# Side-chain choices in a minibinder for a bacterial phosphatase

The target was a protein-tyrosine-phosphatase from Pseudomonadota, possibly one domain of the full protein: MTNHTINAHPHDFLPLNSQGAGLILTPCPGSKGVEPGTALVQLKAAGADAVITLMPDAEMASNAVSNLADLCSRIGLQWFHLPIEDEHAPEEEFAVAWSALRPAVHQLLDTDKRVVIHCKGGSGRTGLMAAQILVERGWSVDEATAVVKGMRPNALSLGVHQDYLARLPACLPGDSDAV

The starting design was a 66-residue minibinder: RLREVLPNIRLADFERDGRPYKALIFLRTDGTWRLNIPDSDGGPSIEDFPTAEEAERHLEEFIARQ

Backbone model:
Amino acid sequence: MTNHTINAHPHDFLPLNSQGAGLILTPCPGSKGVEPGTALVQLKAAGADAVITLMPDAEMASNAVSNLADLCSRIGLQWFHLPIEDEHAPEEEFAVAWSALRPAVHQLLDTDKRVVIHCKGGSGRTGLMAAQILVERGWSVDEATAVVKGMRPNALSLGVHQDYLARLPACLPGDSDAV
Amino acid sequence: RLREVLPNIRLADFERDGRPYKALIFLRTDGTWRLNIPDSDGGPSIEDFPTAEEAERHLEEFIARQ
């Protein structure tokens, strides 16, 4: 007797424009009964162009996914490492990494690409990262929170995550000086 | 007041017991429309509808009872 349920790595899609740009929110590849490489192939088939991993190196090792960078490279997914300790607000390691990588991530979204965001469970740190990207793209914290929690009900439940979002600077619309 | 903040993602502001809340309606990948109404006393109310219009009607009825 065949299994009625197809083994697919679960994910949610948050569209950011009508041209296909968006965020794919998902638990750690491998954590839901689909092998890490297979899960990444499925995410690419869902339109992913890049992957943000929010798990620190030690947590990746504990979940047998230390090879995510290599797997992404072989599949043709760009990989970004933005570690956030579980149950913590983003700290200095994240801030340094995000300062360096933020322009590339927003450029992917500006060119109608899809970016996967995952932590271990795909809700807490993943939702925080999604909300931060929305705020950086001009959203109010209240609206970013409402959208992210509406899609991932367990997201943004920690006070330290809520406080972190409230401290983010308002994003100004870009002005460009023609030279 | 229901507004589309992103493609196929709509927010509505409402009050319950004098407190502000935001409800979300969004299109899922399976083609159904999800209504998520936050609740301060329990988990959120989540219902799925075949059309956005049905989700909106249910939200309007919920808000009218507050």

The site on the target combined a helical stretch (D142, E143, A146, V147 and K149 to M151), a short strand (F13 to P15) and nearby loop residues (H11, L16 to S18, W139 and P153). The binder met this surface mainly with side chains from its strands. Every structure and binding outcome described here came from prediction, and none was measured. Each mutant was made from the best design so far and compared with it.

## The acidic patch at D142 and E143

The first mutant changed K to Y at position 22, in the binder's third strand, where the lysine lay against the target's D142, E143 and A146. With this mutation, predicted recognition of the target deteriorated sharply. No reliable bound arrangement emerged, so the tyrosine's contacts could not be read. A flexible, positive lysine suits two acidic neighbours, and a bulky neutral ring probably matched neither their charge nor the available space.

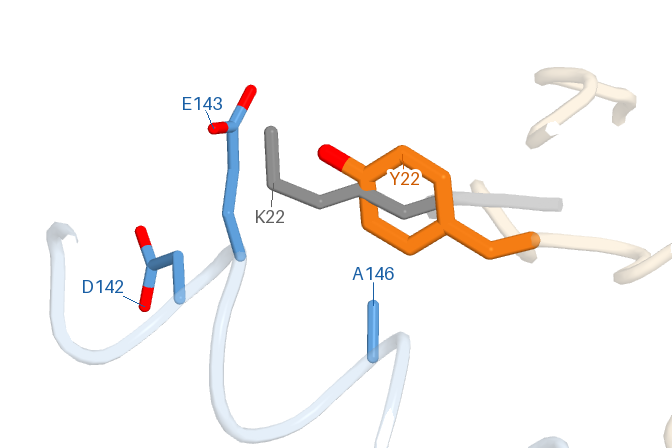
K to Y at position 22 beside the target's D142, E143 and A146, with the old side chain gray, the new one orange and target residues blue. Only one of the repeated predictions is pictured each time, with dashes for its possible hydrogen bonds; some don't hold up in repeat predictions, and the text doesn't count them.

The next mutation was R to A at position 3, in the first strand, where the arginine formed a salt bridge with the target's E143. Modelling suggested far poorer binding, and the mutant could not be placed on the target with confidence. Alanine has neither the charge nor the reach to pair with a glutamate, so loss of the salt bridge was the likely cause.

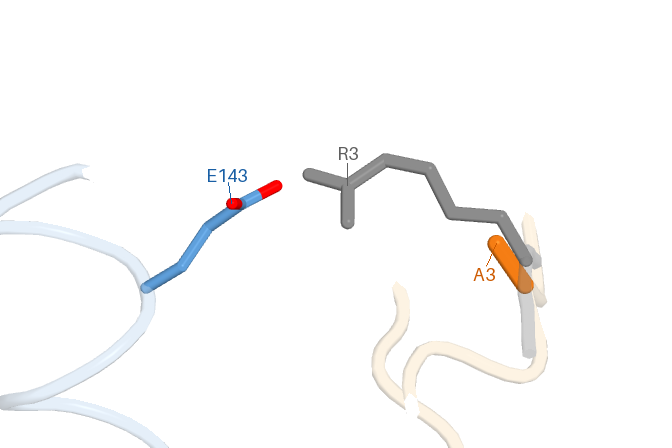
R to A at position 3, shown with the target's E143.

## The nonpolar surfaces around P15, W139 and P153

In the second strand, the binder's I9 rested on the target's L14, P15 and V147, and it was changed from I to V. This mutant was flagged as probably much tighter than the starting design and became the best design so far. The valine kept P15 and V147 but gave up L14, which the binder's L6 now reached. The binder's K22 also gained a salt bridge with the target's D142. Valine is isoleucine less one methylene group, and the smaller side chain may have let the neighbouring parts of the binder settle more snugly.

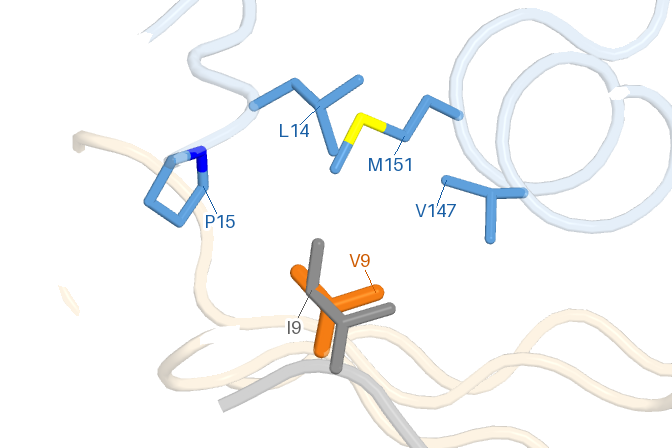
I to V at position 9, among the target's L14, P15, V147 and M151.

Building on V9, the next mutant changed V to Y at position 5, a first-strand residue that leaned on the target's W139. With tyrosine there, the target was expected to be held far more weakly. The prediction gave no dependable pose. Aromatic rings can pack well against tryptophan, but this spot may have had room only for a compact side chain.

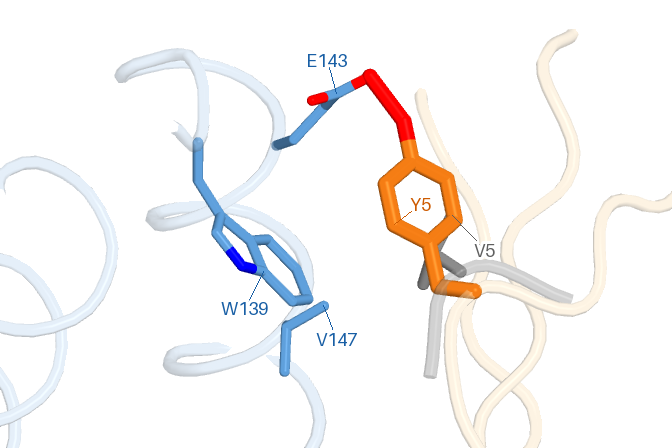
V to Y at position 5, with the target's W139, E143 and V147.

In the fifth strand, I to V at position 46 shortened a side chain that sat against the target's P153. The target was predicted to find this mutant a much looser partner. The valine only grazed P153, and a new contact between the binder's L11 and the target's A146 did not compensate. Isoleucine's extra length was probably needed to reach the proline. The same substitution had thus gone opposite ways at positions 9 and 46, showing how much the local space mattered.

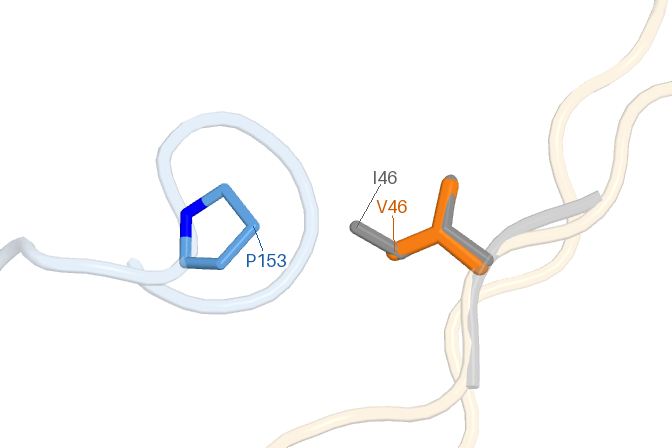
I to V at position 46, next to the target's P153.

Back in the first strand, L to E at position 6 replaced a leucine nestled among the target's L14, L16 and W139. Owing to this mutation, the modelled complex weakened greatly, and no trustworthy binding mode remained. Leucine's branched hydrocarbon seemed well matched to these oily neighbours. A glutamate would have had to shed water there without a compensating charge among them.

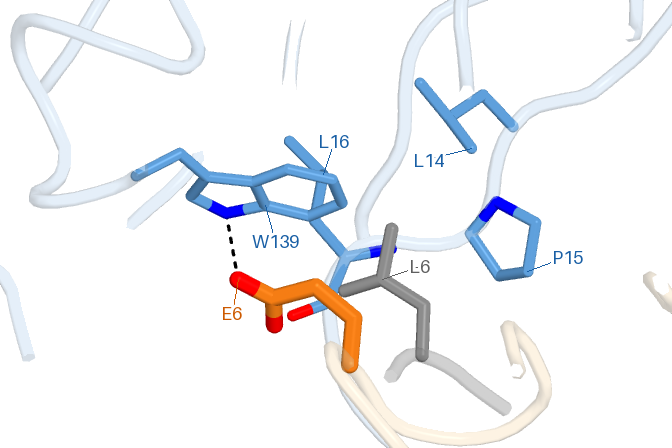
L to E at position 6, surrounded by the target's L14, P15, L16 and W139.

## The periphery of the interface

The binder's loop residue T29, which only brushed the target's H11 and F13, was changed from T to Q. Once this mutation was made, computed recognition fell off steeply. The glutamine did form a hydrogen bond with H11, so the contacts did not explain the result. An exposed hydrogen bond often earns little because it replaces bonds to water, and the threonine may have helped shape its loop.

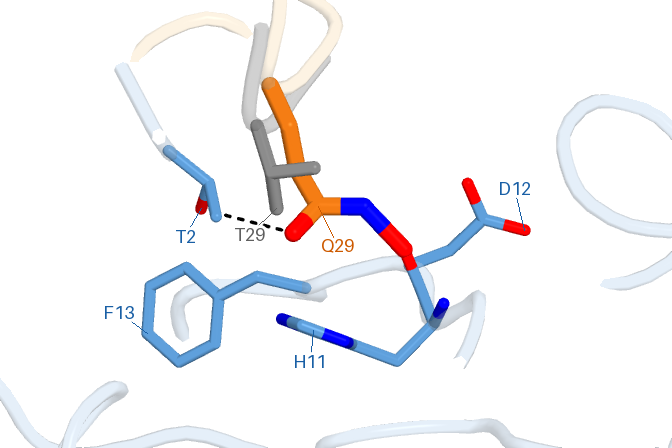
T to Q at position 29, near the target's T2, H11, D12 and F13.

The following mutant changed R to A at position 10, a second-strand residue with no lasting contact with the target. The calculation suggested better binding, and this became the best design so far, carrying both V9 and A10. The alanine made no steady contact either, so the gain had no direct explanation at the interface. Removing a long charged side chain might have altered how the strand presented the binder's V9 and L11 on either side.

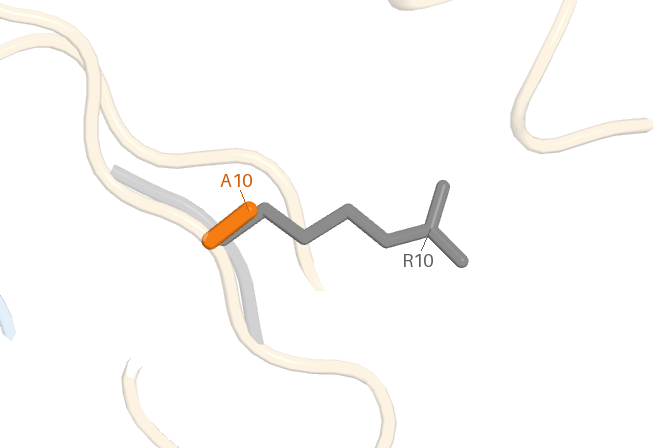
R to A at position 10, with no target residue close enough to be drawn.

In the fourth strand, W to Y at position 33 replaced another residue that did not consistently touch the target. This mutant was flagged as probably far looser than the best design so far. The tyrosine likewise stayed clear of the target, leaving no lost contact to blame. Tryptophan often braces small folds, and the smaller ring may have supported the binding face less well.

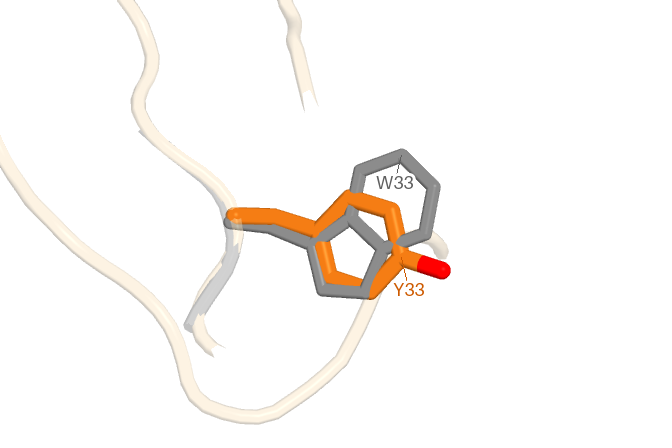
W to Y at position 33, with no target residue near enough to appear.

## The face of V147 and the adjoining loop

The binder's L24, in the third strand, covered the target's V147 and G150, and it was changed from L to V. With valine adopted, the predicted hold on the target became much weaker. The new side chain touched A146 and G150 but no longer V147, while the binder's F26 picked up G150. Glycine leaves a shallow hollow on a helix, and leucine's length probably let it span that hollow and V147 together.

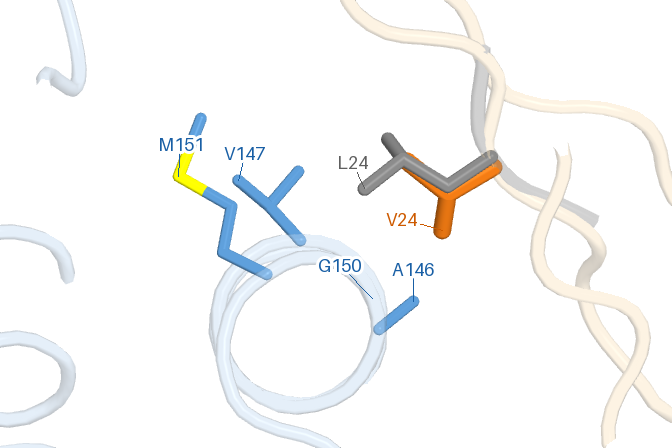
L to V at position 24, facing the target's A146, V147, G150 and M151.

Next came P to M at position 7, in the loop after the first strand, where the proline fitted against the target's P15, N17 and S18. Engineered this way, the binder was modelled as a far looser partner. Its position on the target was too uncertain to assign contacts. Proline restricts the backbone as well as offering a compact surface, and a long, flexible methionine plausibly lost both advantages.

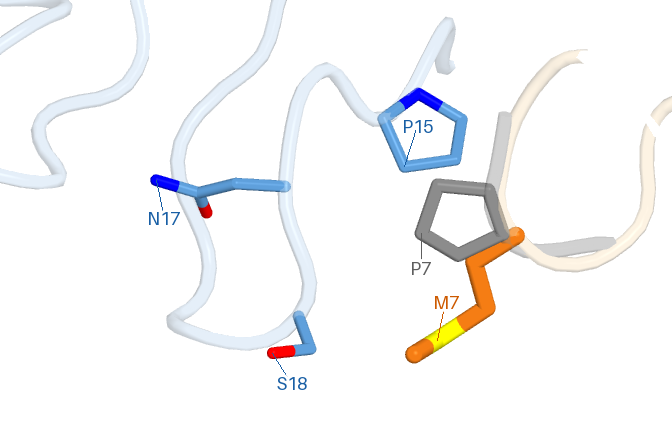
P to M at position 7, alongside the target's P15, N17 and S18.

In the second strand, L to I at position 11 altered a side chain that lay across the target's E143, A146 and V147. As a result of this mutation, the computed complex weakened substantially. The isoleucine retained only V147. The two amino acids are isomers, but isoleucine branches closer to the backbone, which probably kept it from spreading along the helix as leucine had.

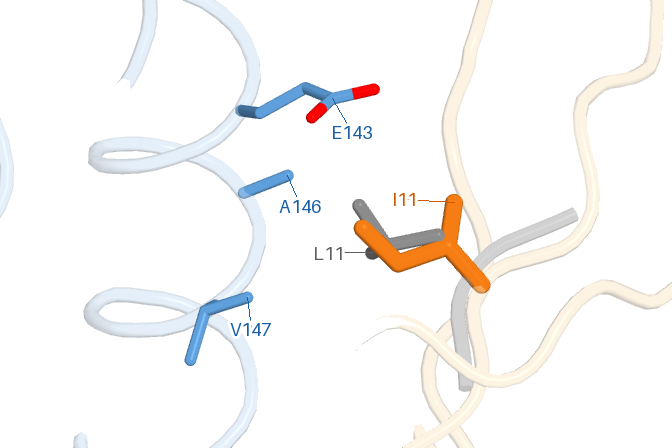
L to I at position 11, against the target's E143, A146 and V147.

## The binder's N-terminal segment and outer edge

Another mutant changed L to I at position 2, just before the first strand, where the leucine had no persistent contact with the target. With this mutation, predicted recognition improved, and I2 joined V9 and A10 in the best design so far. The isoleucine also lacked steady contacts, so any reason was speculative. Its preference for an extended backbone may have steadied the start of the strand bearing the binder's R3, V5 and L6.

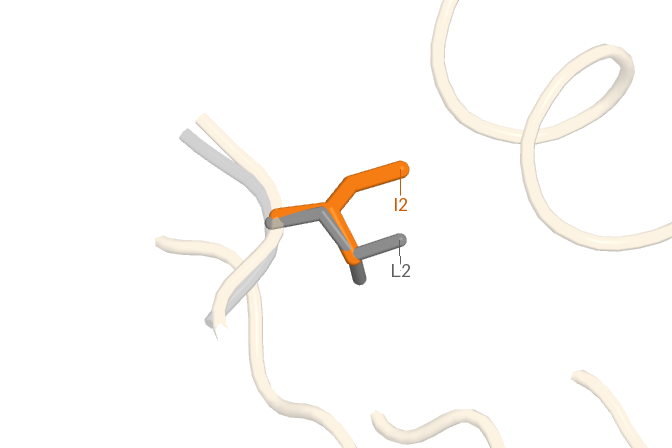
L to I at position 2, with no target residue within drawing range.

The binder's L6, still lodged among the target's L14, L16 and W139, was then changed from L to M. Modelling pointed to much poorer binding. The methionine kept L16 and W139 but lost L14. Elsewhere, the binder's P7 left the target's P15, its K22 lost the salt bridge with D142, and its L24 lost M151, a contact it had acquired by this stage. Taken with the glutamate mutant, this suggested that the site needed leucine's branched shape as well as its nonpolar character.

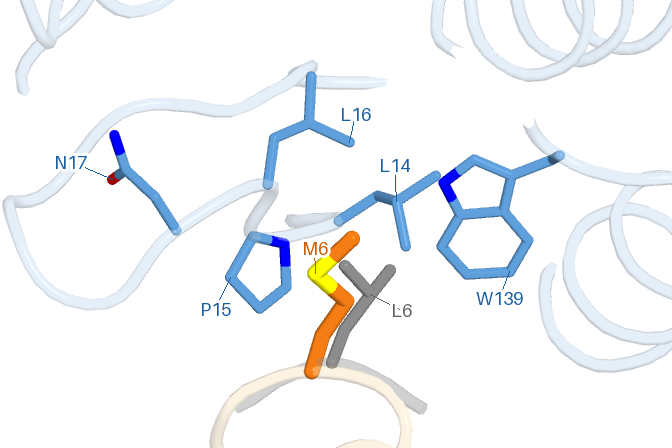
L to M at position 6, with the target's L14, P15, L16, N17 and W139.

In the third strand, R to L at position 28 replaced an arginine that made no regular contact with the target. The mutant was flagged as probably much looser, and it yielded no convincing pose. The contacts offered no explanation. The arginine may have supported the fold or been attracted from a distance to the target's nearby D12.

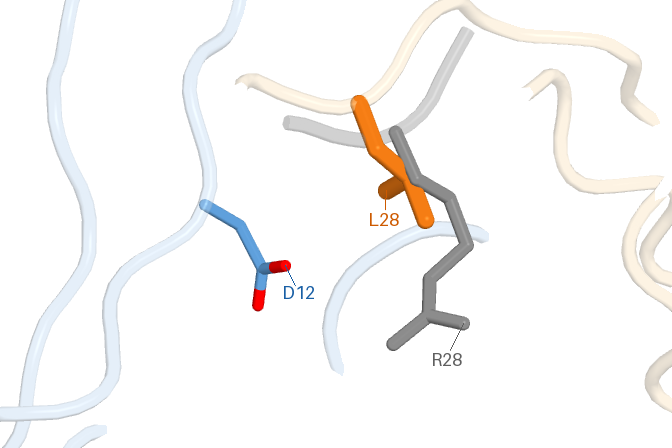
R to L at position 28, shown with the target's D12.

The binder's R3, still paired with the target's E143, was changed from R to F. With phenylalanine in place, the target was expected to be held far more weakly, and no bound structure could be trusted. A small and a large nonpolar replacement had both fared badly here, which implied that bulk could not substitute for arginine's charge.

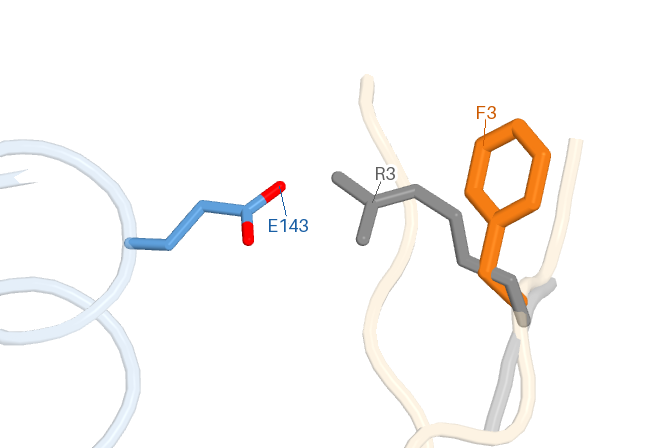
R to F at position 3, with the mutant laid onto the earlier design's pose beside the target's E143.

## What the target asked of a binder

The best design overall combined L to I at position 2, I to V at position 9 and R to A at position 10. It had a confidently modelled interface and was predicted to bind far better than the starting design.

Its sequence was: RIREVLPNVALADFERDGRPYKALIFLRTDGTWRLNIPDSDGGPSIEDFPTAEEAERHLEEFIARQ

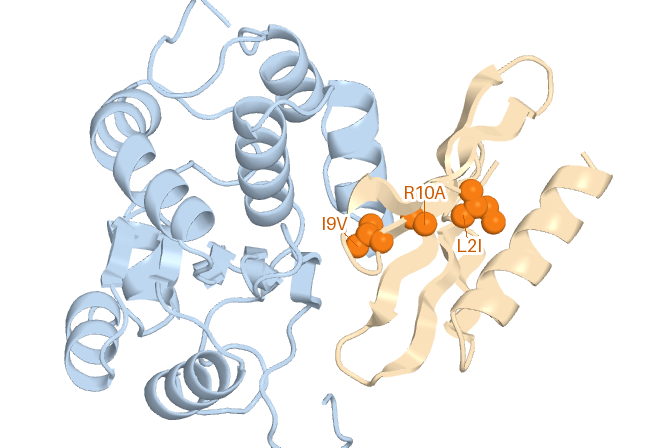
The whole final complex, with the target pale blue, the binder pale orange and the side chains that differ from the start as orange spheres.

The predictions favored a closely fitted nonpolar surface with positive charges beside it. On the binder, that meant arginine at position 3 for the target's E143 and lysine at position 22 for D142. Near the target's L14 to S18 and W139, they favored compact valines at positions 5 and 9, leucine at 6 and proline at 7. Along the target's helix they favored leucines at 11 and 24, with isoleucine at 46 long enough to reach P153. The binder's F26 lay on M151 and its N36 hydrogen-bonded to the backbone of G150, although neither was varied.

The predictions disfavored removing those positive charges, burying an acid at position 6, enlarging positions 5 or 7, shortening positions 24 or 46, and changing the branching at 6 or 11. Away from the main contacts, they favored I2 and A10 and keeping R28, T29 and W33, for reasons the contacts did not reveal.